# Minibinder design against a Nocardia head decoration protein

The target was bacteriophage lambda head decoration protein D from Nocardia, possibly a single domain of it.

Target sequence: MPHLFISGQYFLASGMTKNGTRKMTAAMTEVPDWTADTAGYPGSVLVGNALKVQGAKAGASLVANVTFAGGSSNPSQQAQLMVNGVQVATSGPVSGTSGVLIISGTADLKDGDLITVQAQCTASFSGWESTIQAGTGTFVRIS

Starting binder sequence: MTLEEAAAEAKKDRGSARALAEMLRNFLKNPPKDFRKAKKLNEKYGEKENIKEVREIYREPEEEAKKALKELEEALGQ

Predicted structure:
């Protein structure tokens, strides 16, 4: 492909999927361990636990699903999308021992911006929180 | 608060102790779907596989619930 990212405007749609599981806690904390979704979004790049924005786009779409399971005694869970540590969208709380937190929003994204996910789960007792599931059911995408 | 801490607090009041004990009995008798799935995996693979989901979803909550329930029942004279 002779296509080059030189001067001018470009924006690369990209994504990541959760690598391994993560038991949530009551604190709204960063969700670690992701794999770049290069099969669905060629050229996707991570920096640590963040999806790296490549190019720039005003009003870019950000979407995420956080699949959770294994909670006890009807916990409540919520997740949010962060751009450089600033919240840009949230799922709102969802009660249940399993389900999906769905996050959708827009933001003006610039080259090098870092997209992360934070999550929390409020359970009857500490240690009874639900667990974020690995794989294609837990993802972040920008377009 | 942990379940251990909740049980210790509940023992200070007989009504609270009964309520928590009943909740734990119901949890152990009719556990959630994912707990039941993890229990089946534990029976199939056993402790030596040390599967993180089985430990976190099934073994740890079950152990905590059984321990707390035993303590509450002893306090209630049951």
């Amino acid at each position: 492909m002779p296509h080059l990212f030189i001067s001018g405007q470009y924006f690369l749609a990209s994504g990541m999927t959760k690598n391994g599981t993560r038991k949530m806690t009551a604190a709204m904390t960063e969700v670690p361990d992701w794999t770049a979704d290069t099969a669905g979004y060629p050229g996707s790049v991570l920096v640590g636990n963040a999806l790296k924005v490549q190019g720039a786009k005003a009003g870019a779409s950000l979407v995420a699903n956080v699949t959770f399971a294994g909670g006890s005694s009807n916990p409540s869970q919520q997740a949010q999308l962060m751009v450089n540590g600033v919240q840009v969208a949230t799922s709102g709380p969802v009660s249940g021992t399993s389900g999906v937190l769905i996050i959708s929003g827009t933001a003006d994204l610039k080259d090098g911006d870092l997209i992360t996910v934070q999550a929390q789960c409020t359970a009857s007792f500490s240690g009874w929180e639900s667990t974020i599931q690995a794989g294609t059911g837990t993802f972040v995408r920008i377009s | 608060m942990t379940l251990e801490e909740a049980a210790a607090e509940a023992k200070k009041d007989r009504g609270s102790a009964r309520a928590l004990a009943e909740m734990l009995r119901n949890f152990l008798k009719n556990p959630p779907k994912d707990f039941r799935k993890a229990k089946k995996l534990n029976e199939k693979y056993g402790e030596k596989e040390n599967i993180k989901e089985v430990r976190e979803i099934y073994r740890e909550p079950e152990e905590e619930a059984k321990k707390a329930l035993k303590e509450l029942e002893e306090a209630l004279g049951q």

Every structure and outcome here was computed, and none rests on a binding measurement.

## Trial 1: L24W

Leu24, in the binder's second helix, only grazed the target's Trp128. Replacing it with tryptophan was predicted to impair binding, and the starting design remained the lead. The variant could not be placed reliably on the target, perhaps because the large indole ring did not fit the space leucine had occupied.

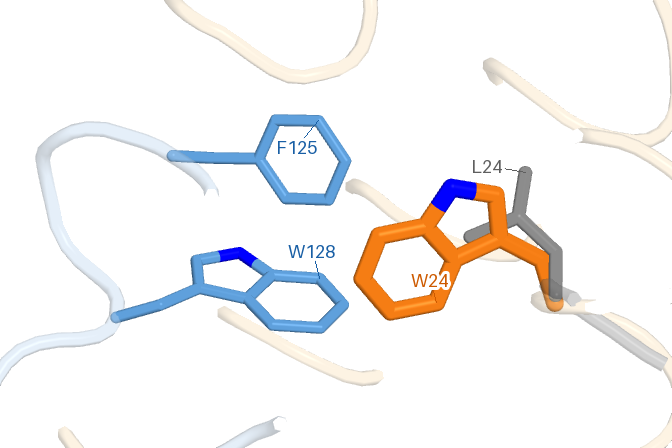
L24W overlaid on the earlier pose near target Phe125 and Trp128, with the old side chain gray, the new one orange and target residues blue. Here and below, any dashes link polar atoms that lie close in one sampled model; the discussion ignores those that don't recur across predictions.

## Trial 2: E64H and A65D

Both changes fell in the binder's fourth helix, where Glu64 hydrogen-bonded to the target's Trp128 and Ala65 packed against it. Together they were predicted to impair binding and were dropped. No dependable pose emerged. Histidine may have disrupted the hydrogen bond, or aspartate's charge may have been unwelcome beside the ring; the trial could not separate the two.

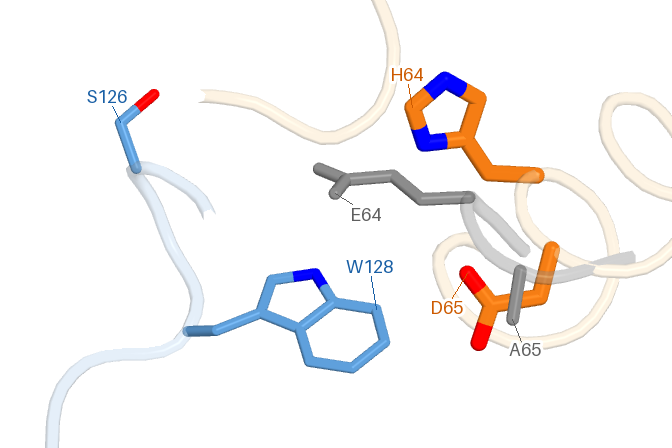
E64H and A65D overlaid on the earlier pose, with target Ser126 and Trp128.

## Trial 3: E56W

The binder's Glu56, in helix 4, lay against the target's Lys23. Tryptophan here impaired predicted binding and was not kept. The binder's placement became uncertain, so any explanation is tentative, but a bulky neutral ring had replaced an acid well suited to a neighboring lysine.

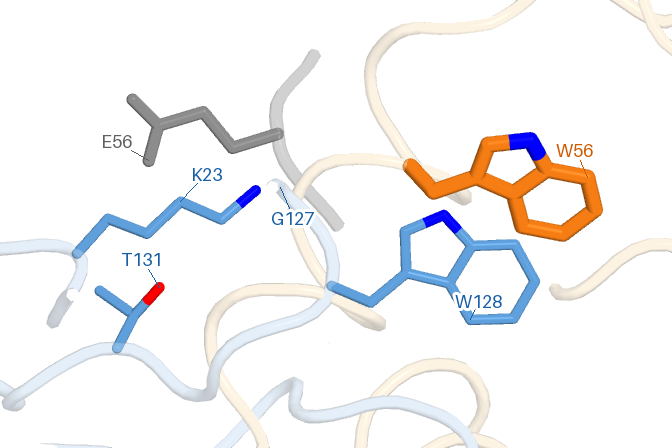
E56W overlaid on the earlier pose, with target Lys23, Trp128 and Thr131.

## Trial 4: E64S

This change removed the binder glutamate that hydrogen-bonded to the target's Trp128, leaving Ala65 alone. The prediction was for impaired binding, and the current lead stood. The model found no convincing arrangement of the complex. Serine can accept a hydrogen bond, but was probably too short to reach the indole NH.

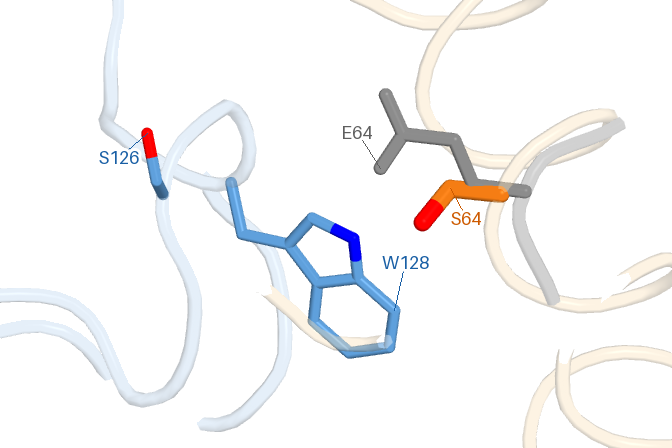
E64S with target Ser126 and Trp128.

## Trial 5: A65M

Methionine replaced the binder's Ala65, whose methyl group rested on the target's Trp128. This was predicted to impair binding and was discarded. Again the pose was unresolved. Since methionine is also nonpolar, size was the likelier problem: a longer side chain could hold the helix away from the ring.

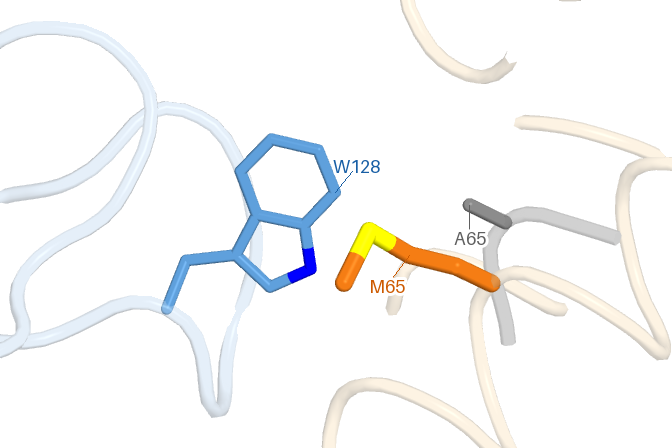
A65M with target Trp128.

## Trial 6: P32V

Pro32, in the binder's third helix, packed against Thr97 in a target loop. Valine was predicted to improve binding greatly, and this variant became the current lead.

Val32 itself kept no consistent contact with the target, but the pose shifted. The binder's Asp34 left target Gly70 to pack against and hydrogen-bond with Thr97, while the binder's Phe27 gained contact with target Ser73. The benefit therefore seemed indirect. Proline restricts the backbone and lacks an amide hydrogen, so removing it may have let the helix settle differently.

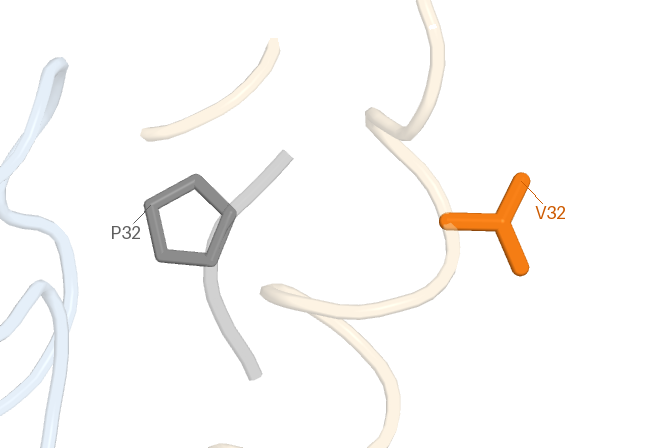
P32V with the old binder overlaid on the new pose and no target residue near enough to draw.

## Trial 7: E64Q

The binder's Glu64, still hydrogen-bonded to target Trp128, was changed to its amide counterpart. Predicted binding was essentially unchanged, so the current lead kept glutamate. Gln64 made the same hydrogen bond. Considered alongside the serine variant, this suggested that the position needed reach and an accepting oxygen more than a negative charge.

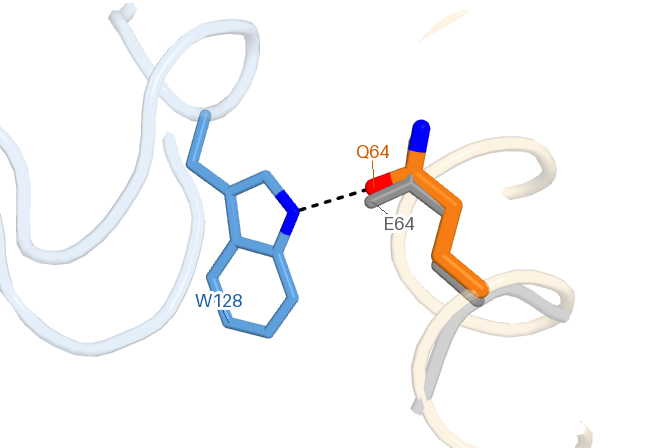
E64Q with target Trp128.

## Trial 8: I57T

In helix 4, the binder's Ile57 packed against the target's Gly70 and Thr131. The change to threonine was predicted to improve binding and was carried forward. Thr57 retained Gly70 but gave up Thr131, and elsewhere the binder's Leu41 came against Thr67 on a target strand. A smaller, more polar residue may have suited the exposed loop backbone and allowed closer seating.

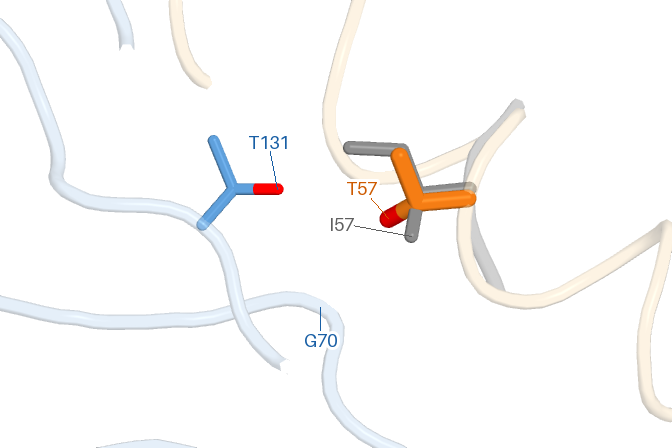
I57T with target Gly70 and Thr131.

## Trial 9: M1Q and Y45E

The binder's Met1 made a backbone-to-backbone hydrogen bond with target Ser126, and Tyr45, in helix 3, lay against target Gly137. Changing both had no appreciable effect on predicted binding, and neither change was retained. Gln1 preserved the bond, which does not involve the side chain, and Glu45 still touched Gly137. The aromatic ring thus appeared dispensable, although opposing effects could not be excluded.

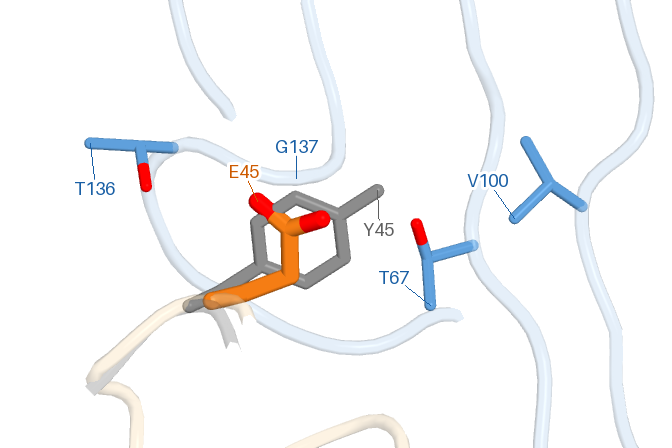
Y45E with target Thr67, Val100, Thr136 and Gly137.

## Trial 10: D34S

Asp34, in the binder's third helix, packed on and hydrogen-bonded to the target's Thr97. Predicted binding was impaired with serine, so aspartate stayed. Ser34 merely brushed target Gly70, Gly71 and Thr97. The shorter side chain apparently could not maintain the bond that had appeared with P32V.

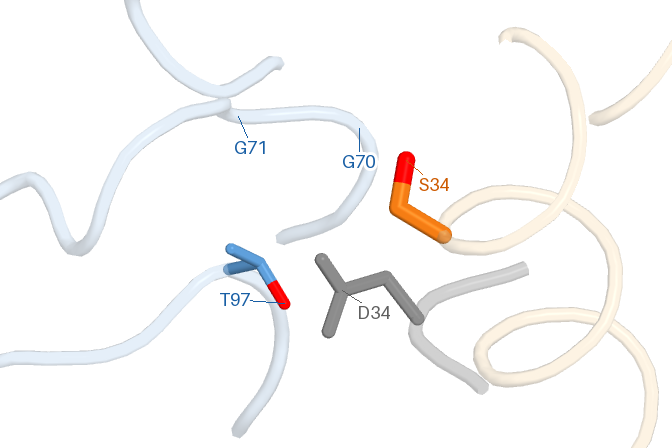
D34S with target Gly70, Gly71 and Thr97.

## Trial 11: E53Y

The binder's Glu53, in helix 4, rested against the target's Thr21 and hydrogen-bonded to it. Tyrosine was predicted to impair binding, leaving the current lead in place.

Tyr53 packed and hydrogen-bonded at target Thr131 instead. Meanwhile, the binder's Leu41 lost target Thr67, and its Tyr58 lost a hydrogen bond to the target's Thr97 backbone. Accommodating the ring may have displaced the binder enough to cost more than the new contact supplied.

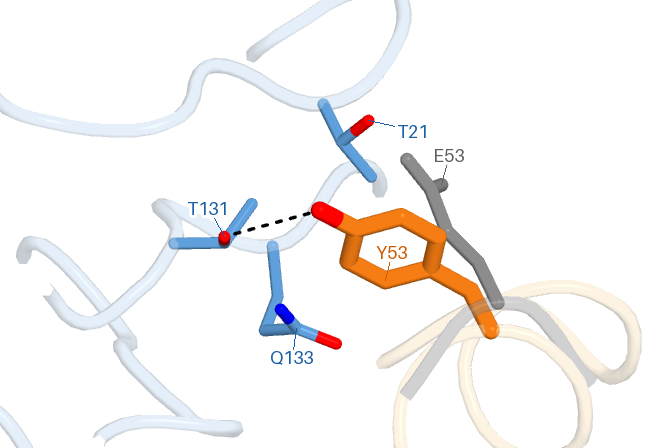
E53Y with target Thr21, Thr131 and Gln133.

## Trial 12: K37R and E47D

Lys37, in the binder's third helix, scarcely reached target Ser98, while Glu47, in the following loop, packed on target Gly135. These charge-preserving changes together impaired predicted binding and were set aside. Arg37 remained marginal, Asp47 only skimmed target Ala134, and the binder's Val54 lost target Ala69. Shortening residue 47 was a plausible cause, though neither change was tested alone.

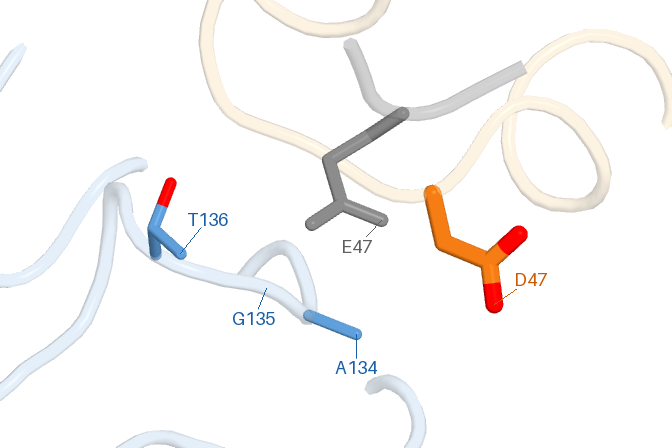
E47D with target Ala134, Gly135 and Thr136.

## Trial 13: T2Y

Thr2, at the binder's N-terminus, made only glancing contact with the target's Phe125 and Ser126. With tyrosine, binding was predicted to be impaired, and the change was not adopted. Yet Tyr2 packed on Ser126, and the binder's Met1 gained a backbone hydrogen bond to that residue. These added contacts did not explain the outcome.

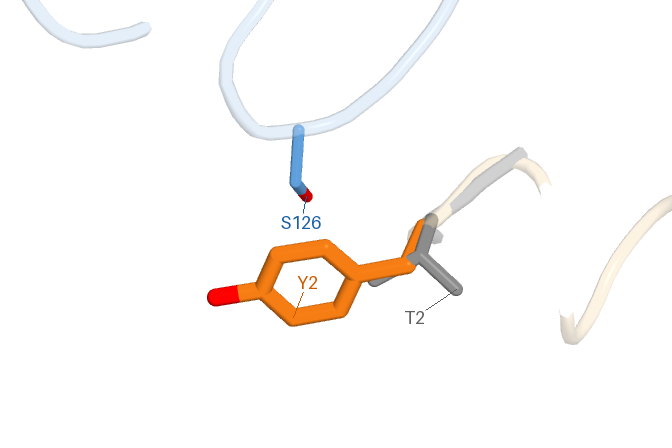
T2Y with target Ser126.

## Trial 14: Y45L

The binder's Tyr45, which lay against target Gly137, was changed to leucine. This was predicted to improve binding and gave a new lead. Leu45 kept Gly137 and also packed on target Thr67, while the binder's Glu47 gained a hydrogen bond to target Thr136. A compact, branched hydrocarbon probably fitted against the threonine methyl group better than tyrosine or the glutamate tried earlier.

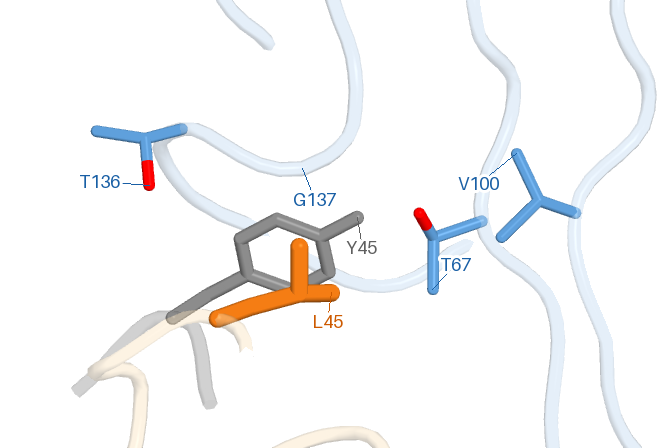
Y45L with target Thr67, Val100, Thr136 and Gly137.

## Trial 15: M1Q and Y58R

The binder's Met1 was backbone-bonded to target Ser126. Tyr58, in helix 4, packed on target Gly70 and hydrogen-bonded to the backbones of Gly70 and Thr97. The paired changes were predicted to impair binding and were rejected.

Gln1 kept its bond, but Arg58 managed only a faint contact with target Ser72. The binder's Asn50 gained target Gln133 and Thr57 bonded to the Gly70 backbone, while Leu45 lost target Thr67 and Val54 lost target Ala69. Losing tyrosine, whose flat ring suits a glycine-rich surface, was the likelier cause, although Y58R was not isolated.

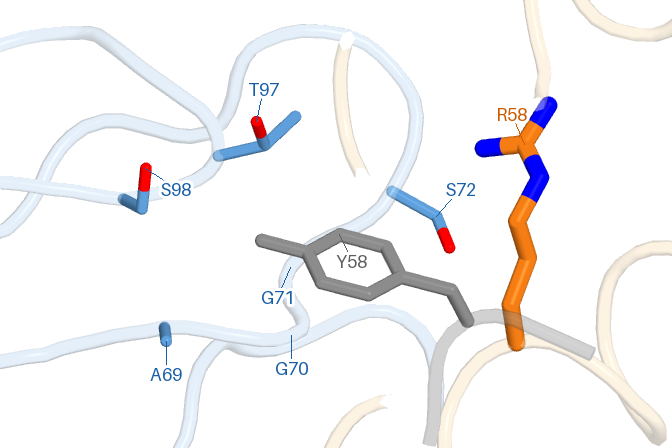
Y58R with target Gly70, Gly71, Ser72 and Thr97.

## Trial 16: P61H and E64Q

In the binder's fourth helix, Pro61 packed against target Ser72 and Trp128, and Glu64 hydrogen-bonded to Trp128. The combination improved predicted binding and became the current lead.

His61 preserved the packing and added hydrogen bonds to Ser72 and the target's Gly127 backbone; Gln64 still bonded to Trp128. Elsewhere, binder Leu20 reached target Phe125, Asn50 reached Gln133, and Tyr58 bonded to the Gly71 backbone while releasing that of Thr97. Binder Phe27 lost target Ser73, and Val54 lost Ala69. Because E64Q alone had been neutral in an earlier lead, histidine probably supplied the gain, its ring providing both packing surface and polar atoms.

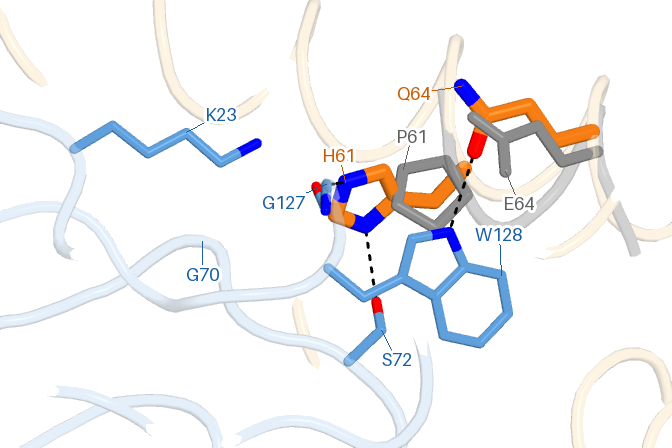
P61H and E64Q with target Ser72, Gly127 and Trp128.

## The resulting design

The best design carried P32V, Y45L, I57T, P61H and E64Q. It had a confidently modelled interface and was predicted to bind far better than the starting binder.

Final binder sequence: MTLEEAAAEAKKDRGSARALAEMLRNFLKNPVKDFRKAKKLNEKLGEKENIKEVRETYREHEEQAKKALKELEEALGQ

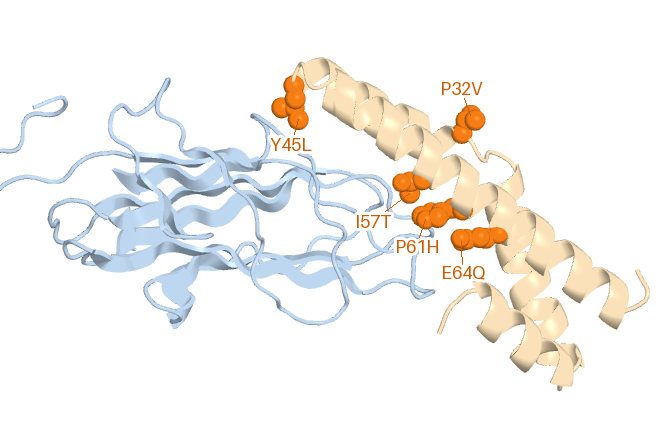
The whole final complex, with the target pale blue, the binder pale orange and side chains differing from the start as orange spheres.

## What the predictions favor

The models favored nonpolar cover for the target's exposed aromatic residues. Binder Leu3, Ala6, Leu20 and Met23 covered Phe125, while Leu3, Phe27, His61 and Ala65 surrounded Trp128. Beside that tryptophan, the predictions preferred a small residue at binder position 65 and a long hydrogen-bond acceptor, glutamate or glutamine, at 64.

Along the target's Gly70–Ser72 loop, they favored binder residues that combine packing with polarity: threonine at 57, tyrosine at 58 and histidine at 61. Leucines at binder positions 41 and 45 suited target Thr67. Acidic side chains with sufficient reach tied binder Asp34 to target Thr97, Glu53 to Thr21, and Glu47 to Thr136. Valine was strongly preferred to proline at binder position 32, apparently through its effect on the pose.

The predictions argued against shortening binder residues 34 and 64 to serine, enlarging residue 65, or introducing large aromatics at 2, 24, 53 and 56.